The starting design is a 90-residue minibinder set against a DUF433 domain-containing protein from Halobacteria.

Target sequence: MSQMGTAIVRELHDEPHLEGRRLTVQFIKTQVEDRRLEPRTVANRHDLDVADVYRALTYYHDHPDEMRTVENQRRKAADEYAELTTDPDTVRE

Starting binder: SPTLEEVKEEMGKIVAVARKMVRRGYTEKQIEKKFNEALLDIPELYLMKEQIKLLAKGVKLLEKGKAEIELIFRKEGSVIYLDVKVILKN

The two are predicted to dock like this:
Amino acid sequence: MSQMGTAIVRELHDEPHLEGRRLTVQFIKTQVEDRRLEPRTVANRHDLDVADVYRALTYYHDHPDEMRTVENQRRKAADEYAELTTDPDTVRE
Amino acid sequence: SPTLEEVKEEMGKIVAVARKMVRRGYTEKQIEKKFNEALLDIPELYLMKEQIKLLAKGVKLLEKGKAEIELIFRKEGSVIYLDVKVILKN
């Protein structure tokens, strides 16, 4: 009944991520499903067990409303960052 | 995978934005939030929550001329560890 592998937590960030790492569920989903990288490739690149990659993918698809919120918040944050870098004060610096 | 130098460069850009936020009157908490958001784009980077808080506080002190900030990067495998030191000038 206890979890034997790496847990999905919100310890280092409000977004769900792999315990002990800053690798978020959204990042792993993007690598595998949007960039079409094999789960083993993602695991090797980041020194993960392939099971951890699948655990993150399972979490993503099991929590669609949460992951939509994450994606909306990331879009909002990216828009805010762009605004800070294109503001006239940014240009003068 | 990004190189150590690429991560240092990206972190430098994030710090520059934070310094601008200080000059624009953003709170320490708002700056901390921005660091947390920006660091999501560098998944290879590892630092503790306490160090993110220290960095936000340190940037405010840096802009007031009361501190210097030292960023110490160490790459081990696919992880780049960041240690933050805030050195008070008083």

The binder's first helix lies near the target's C-terminal end, with Val17, Lys20 and Met21 around target Leu84. On the second helix, Lys34 and Glu37 face target Glu80 and Ala77, while Asn36 and Leu40 meet target His13. Further along, binder Pro43 rests on target Phe27, Leu47 on target Arg22 and Lys49 on target Leu12, and Ser78 hydrogen-bonds to target His46 and Asp47.

All the structures and outcomes here come from a structural model, so they are plausible predictions that no experiment has checked. Each variant is built on and compared with the reference, the best design so far.

## Variant 1: K34A+I52Y

Binder Lys34 forms a salt bridge with target Glu80, and Ile52, on the third helix, grazes target Arg22. What happens when the first shrinks and the second grows?

Prediction: The modelled interface deteriorates, and the binder has no reliable placement. Lost contact at position 34 or crowding at 52 could be responsible, but the pair cannot be separated.

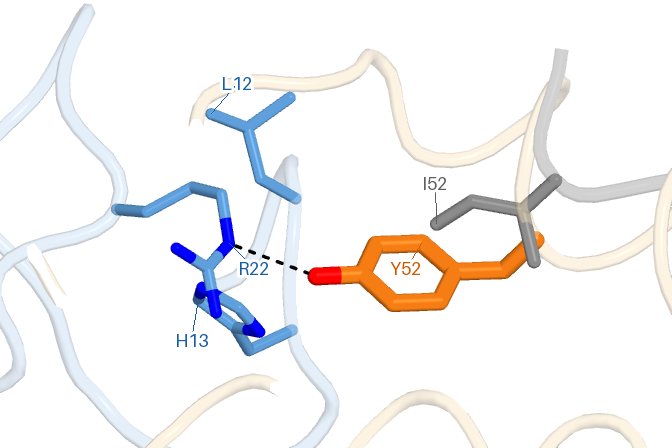
I52Y, with the old side chain in gray, the new one in orange and target Leu12, His13 and Arg22 in blue. The close-ups each come from a single predicted structure, whose polar contacts are dashed; the text follows the consensus of the predictions, so the two can differ.

## Variant 2: E37M+L45M

Binder Glu37 lies against target Ala77, close to the like charge of Glu80, while loop residue Leu45 brushes target Arg22. What do methionines do here?

Prediction: The modelled interface is essentially unchanged, and the reference stays. Met37 touches target Arg74 and Ala77, and Met45 remains peripheral. Removing the like charge brings no evident gain in this pairing.

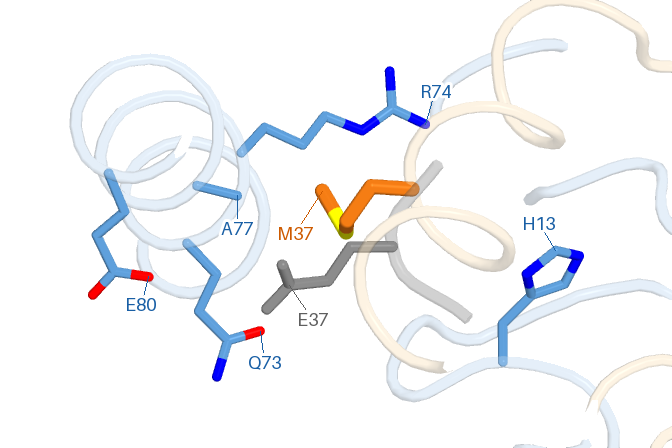
E37M beside target Arg74, Ala77 and Glu80.

## Variant 3: N36L+L40I

Binder Asn36 touches target His13 and hydrogen-bonds to it through the backbone; Leu40 sits against target His13 and Arg74. How do leucine and isoleucine fare in their places?

Prediction: The modelled interface deteriorates sharply, leaving no dependable pose. The surface around target His13 may be sensitive to side-chain shape, though either mutation could be the cause.

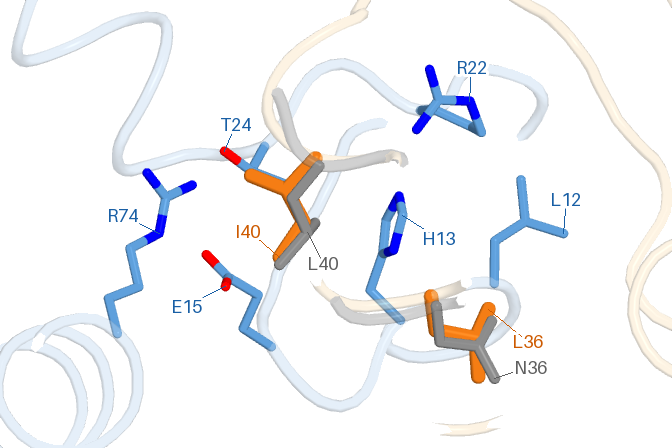
N36L and L40I near target His13, Arg22 and Arg74.

## Variant 4: K20T+L47I

Binder Lys20 hydrogen-bonds to the backbone of target Leu84, and loop residue Leu47 leans on target Arg22. What follows when both become beta-branched?

Prediction: The modelled interface improves, and both mutations enter the reference. Thr20 only skims target Leu84, while Ile47 makes a backbone hydrogen bond to target Arg22. A better-seated loop is one possible reason, but neither mutation is tested alone.

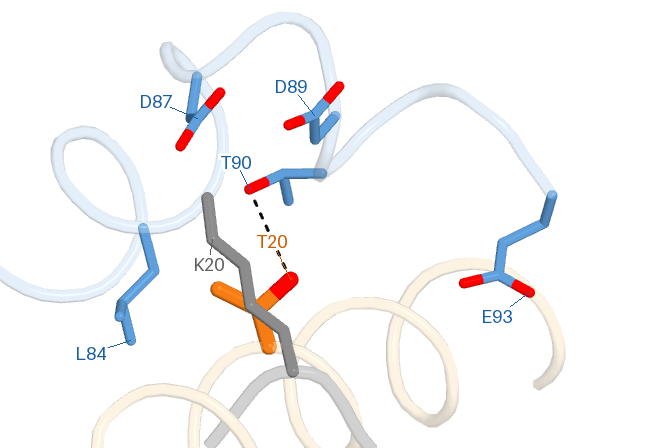
K20T near target Leu84, Asp87 and Thr90.

## Variant 5: L40Y+I47Q

Binder Leu40 contacts target His13 and Arg74, and Ile47 has its backbone bond to target Arg22. What comes of more polar side chains at both sites?

Prediction: This pair makes the modelled interface deteriorate. Tyr40 adds contact with target Glu15, Gln47 trades the Arg22 bond for contact with target Leu12, and binder Ser78 loses its backbone bond to target Asp47. The new contacts apparently fail to repay the rearrangement.

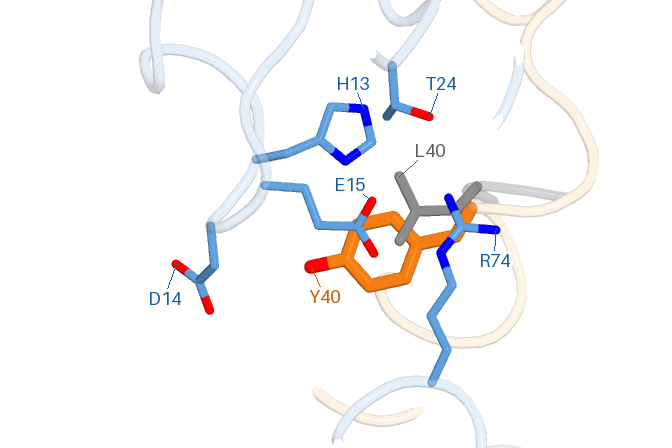
L40Y among target His13, Glu15 and Arg74.

## Variant 6: E37K

Binder Glu37 still sits on target Ala77, near the negative Glu80. What does reversing its charge do?

Prediction: The modelled interface deteriorates severely, and no trustworthy pose emerges. Lysine might seem a natural partner for target Glu80, but target Arg74 also borders this site and may repel it. A charge has to suit all its neighbours.

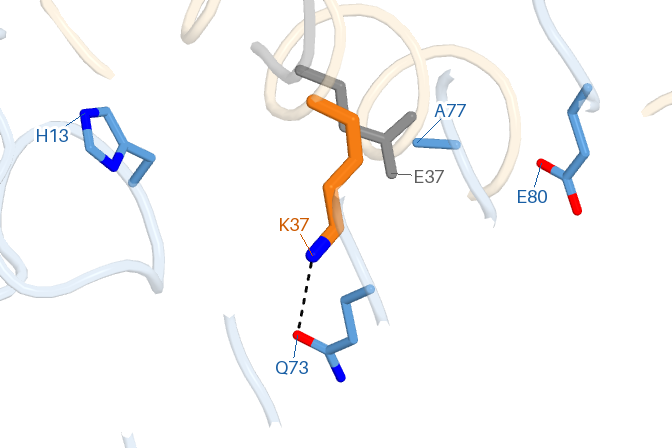
E37K beside target Gln73, Ala77 and Glu80.

## Variant 7: I47K

Binder Ile47 holds target Arg22 through a backbone hydrogen bond. Does the side chain matter if it becomes lysine?

Prediction: It does, as the modelled interface deteriorates. Lys47 makes only glancing contact with target Gly20 and Arg22, and the bond is gone. A positive charge beside arginine may push the loop out of position.

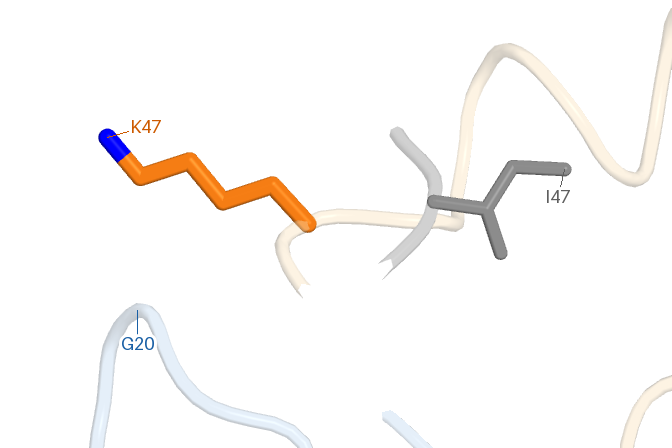
I47K near target Gly20, with the old binder laid onto the new pose.

## Variant 8: N36F

In the current reference, binder Asn36 only lightly touches target Leu12, His13 and Arg22. How does an aromatic ring do there?

Prediction: The modelled interface deteriorates greatly, with no convincing placement of the binder. Light contact need not mean spare room, and the ring is probably too bulky for these target loops.

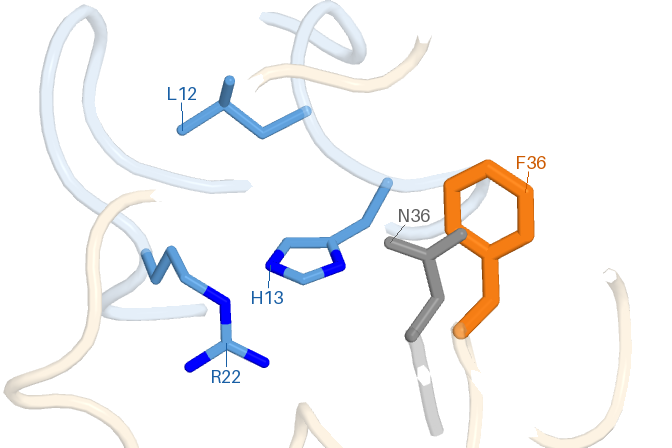
N36F beside target Leu12, His13 and Arg22.

## Variant 9: E37F

One position along, binder Glu37 meets target Ala77 with Glu80 close by. What does the same ring do here?

Prediction: The modelled interface improves, and E37F is carried forward. Phe37 spreads over Arg74, Ala77, Ala78 and Tyr81 on the target helix. Binder Asn36 regains its backbone bond to target His13, and binder Tyr46 and Ile47 settle against target Gly20 and Arg22, respectively. The small alanines likely leave a shallow hydrophobic hollow that the ring fills.

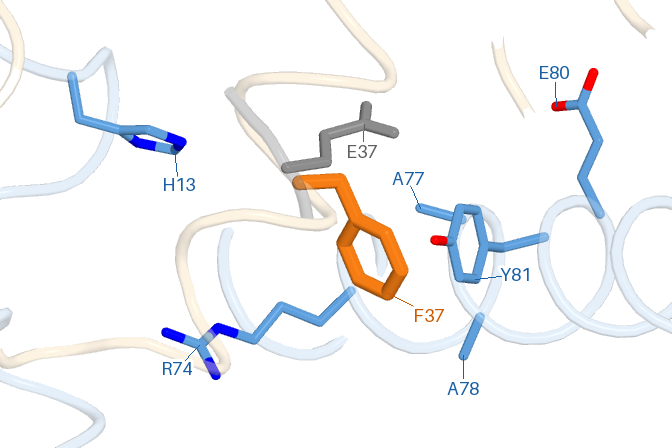
E37F with target Arg74, Ala77, Ala78 and Tyr81.

## Variant 10: T20Y+L45E

Binder Thr20 now touches target Asp87 and hydrogen-bonds to target Thr90, while Leu45 just reaches target Arg22. What results from a ring at one site and an acid at the other?

Prediction: The modelled interface deteriorates steeply, and the pose becomes uncertain. Tyrosine may crowd the target's tail, or glutamate may unsettle the binder loop; there are no reliable contacts to decide between them.

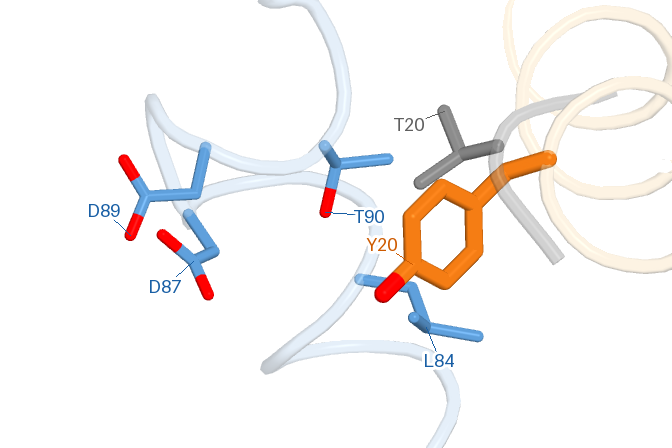
T20Y near target Leu84, Asp87 and Thr90.

## Variant 11: L40K

Binder Leu40 lies against target His13 and Arg74, with the acidic Glu15 nearby. How does lysine compare?

Prediction: The modelled interface deteriorates by a wide margin. Lys40 keeps those neighbours and forms a salt bridge with target Glu15, but binder Asn36 lets go of target His13, and binder Tyr46 leaves target Gly20. Placing a charge beside Arg74 probably costs more than the salt bridge returns.

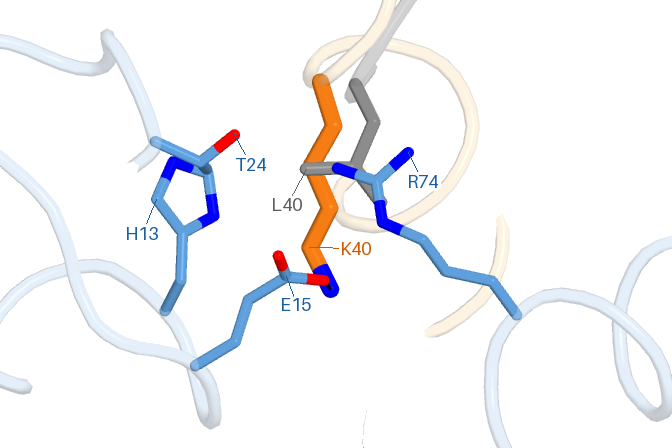
L40K among target His13, Glu15 and Arg74.

## Variant 12: L55M+S78N

Binder Leu55, on the third helix, has no lasting contact with the target, whereas loop residue Ser78 hydrogen-bonds to target Asp47. What do methionine and asparagine bring?

Prediction: Here the modelled interface deteriorates. Asn78 keeps the Asp47 bonds and adds others to the backbone of target Asn44 and Arg45, yet binder Asn36 loses target His13 and binder Val17 loses target Thr85. A local gain may shift the whole binder, although Met55 could also contribute.

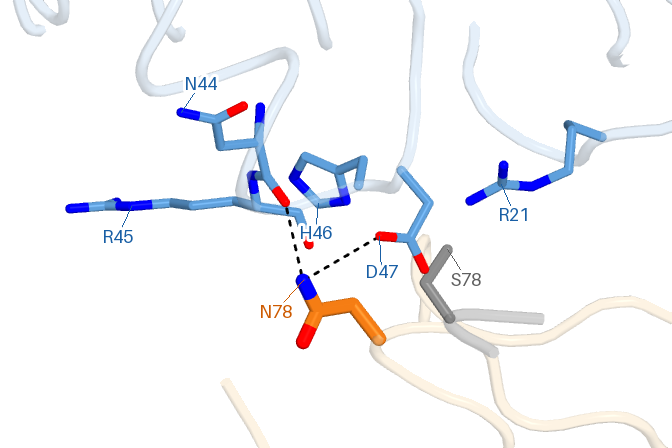
S78N beside target Asn44, Arg45 and Asp47.

## Variant 13: A16M+F37M

Binder Ala16, on the first helix, grazes target Thr90 and Glu93, and Phe37 covers target Arg74, Ala77, Ala78 and Tyr81. What if both become methionine?

Prediction: The modelled interface deteriorates heavily. Met16 finds no steady partner, Met37 falls short of target Ala78 and Tyr81, and binder Thr20 loses a hydrogen bond to target Thr90. Reduced coverage at position 37 is a likely cause, though it is not isolated.

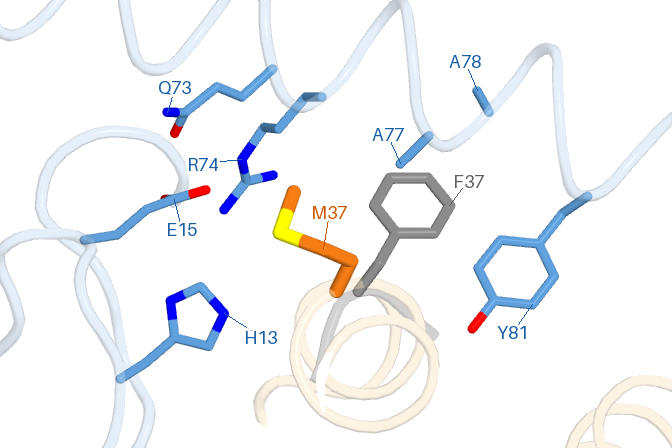
F37M with target Arg74, Ala77, Ala78 and Tyr81.

## Variant 14: F37K+E44I

Binder Phe37 occupies that same patch on the target helix, and loop residue Glu44 brushes target His46. What happens when one gains a charge and the other loses one?

Prediction: The modelled interface deteriorates drastically, and the binder cannot be placed with confidence. This agrees with E37K in suggesting that lysine suits the patch poorly, but the share due to E44I is unknown.

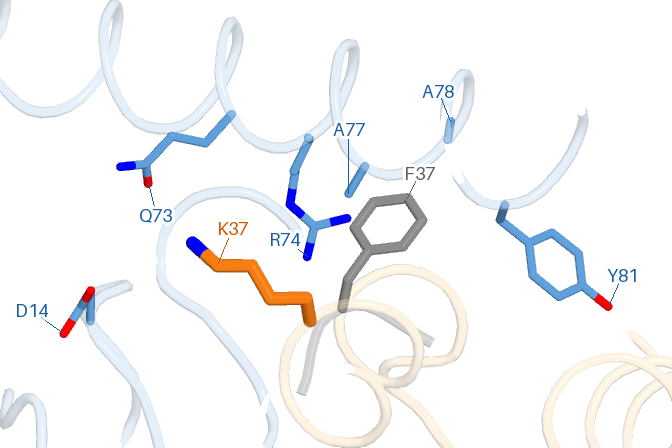
F37K facing target Arg74, Ala77, Ala78 and Tyr81.

## Variant 15: K49W

Binder Lys49, on the third helix, runs along target Glu11, Leu12 and His13. How does tryptophan do on this loop?

Prediction: With tryptophan, the modelled interface deteriorates sharply. Trp49 retains only target Leu12, and the backbone bonds from binder Asn36 to target His13 and from binder Ser78 to target Asp47 disappear. A flexible, positive side chain probably follows this acidic loop better than a rigid ring.

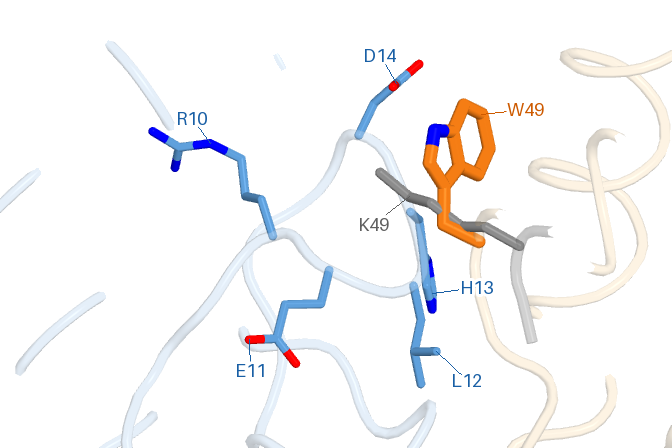
K49W beside target Glu11, Leu12, His13 and Asp14.

## Variant 16: L40S+S78R

Binder Leu40 rests on target His13 and Arg74, and Ser78 bonds to target Asp47. What follows from shortening the first and lengthening the second?

Prediction: The modelled interface deteriorates. Ser40 hydrogen-bonds to target Arg74 but leaves His13, as does binder Lys49, and Arg78 exchanges target Asp47 for the backbone of target Asn44. New salt bridges, from binder Arg24 to target Asp89 and binder Asp41 to target Arg74, seem unable to offset those losses.

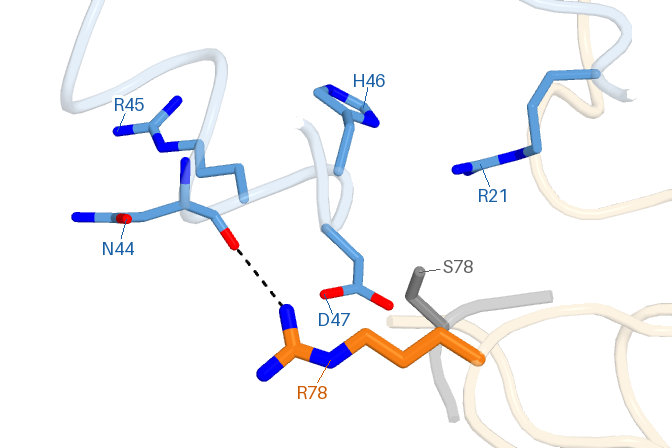
S78R near target Asn44, His46 and Asp47.

## Variant 17: T20K+K34F

Binder Thr20 contacts target Asp87 and Thr90, and Lys34 has its salt bridge to target Glu80. What happens with lysine back at 20 and a ring at 34?

Prediction: The modelled interface improves greatly, making this the new reference. Lys20 again bonds to the backbone of target Leu84, while Phe34 lies against target Tyr81 and makes a backbone hydrogen bond to it. These contacts appear to outweigh losses that include the Glu80 salt bridge, the bridge from binder Arg24 to target Asp87 and the bond from binder Ile47 to target Arg22. The credit belongs to the pair.

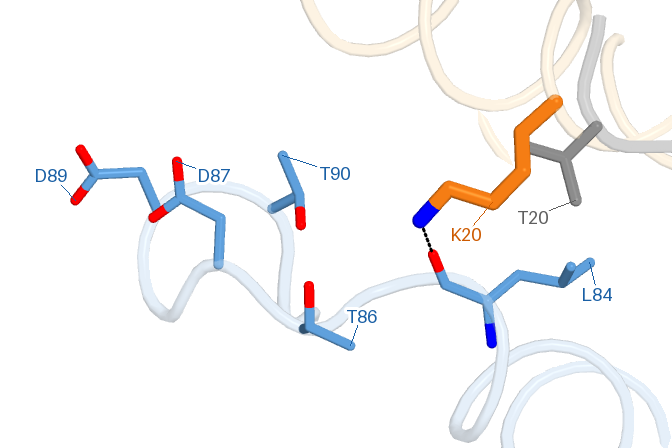
T20K near target Leu84, Asp87 and Thr90.

## Variant 18: V79I

Binder Val79, on the second strand, sits against target Arg21. Does an extra carbon make a difference?

Prediction: The modelled interface holds about level, and the reference is kept. Ile79 touches the same arginine, so the added bulk seems tolerated without being useful.

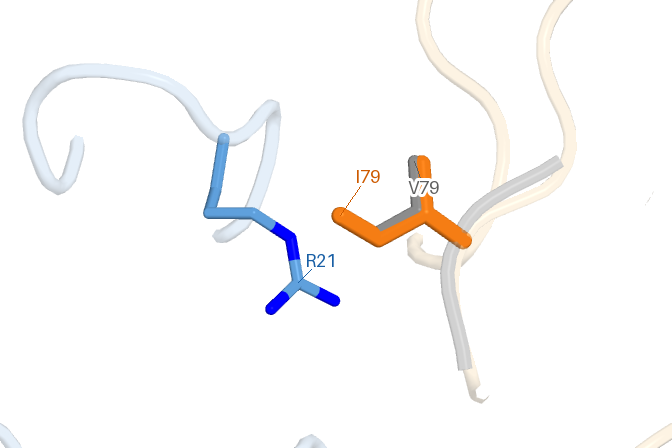
V79I beside target Arg21.

## What this target wants from a binder

The best design overall is variant 17, whose modelled interface is confidently placed and far better than that of the start. With Lys20 restored, its net mutations are K34F+E37F+L47I.

Final binder: SPTLEEVKEEMGKIVAVARKMVRRGYTEKQIEKFFNFALLDIPELYIMKEQIKLLAKGVKLLEKGKAEIELIFRKEGSVIYLDVKVILKN

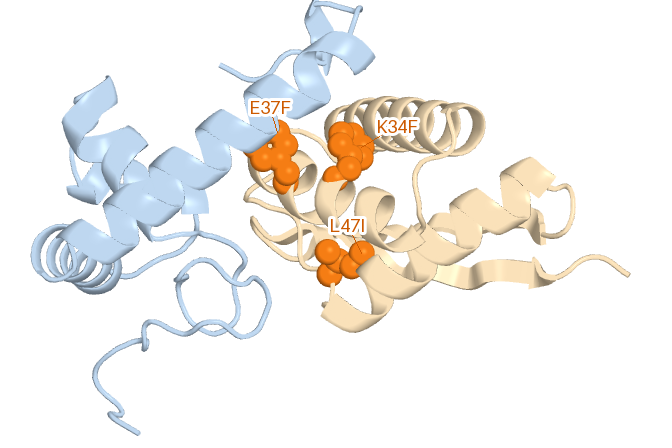
The whole final complex, with the target in pale blue, the binder in pale orange and the side chains that differ from the start as orange spheres.

The predictions favor aromatic rings on the binder's second helix, facing the target helix from Arg74 to Tyr81. Phe37 has the clearest support, because it helps as a single mutation. Phe34 is supported only together with Lys20, which reaches the backbone of target Leu84.

Around target His13, they favor keeping the binder's compact Asn36, hydrophobic Leu40 and flexible, positive Lys49, which in the final model forms a salt bridge with target Asp14. In the binder's loops, they prefer isoleucine to lysine at 47 and, on evidence from paired mutations only, a small serine at 78 for hydrogen bonds to target His46 and Asp47.

They argue against lysine at binder positions 37, 40 and 47, and against bulky rings at 36 and 49. An added salt bridge or hydrogen bond is no assurance of better predicted binding, especially when the binder's hold around target His13 loosens at the same time.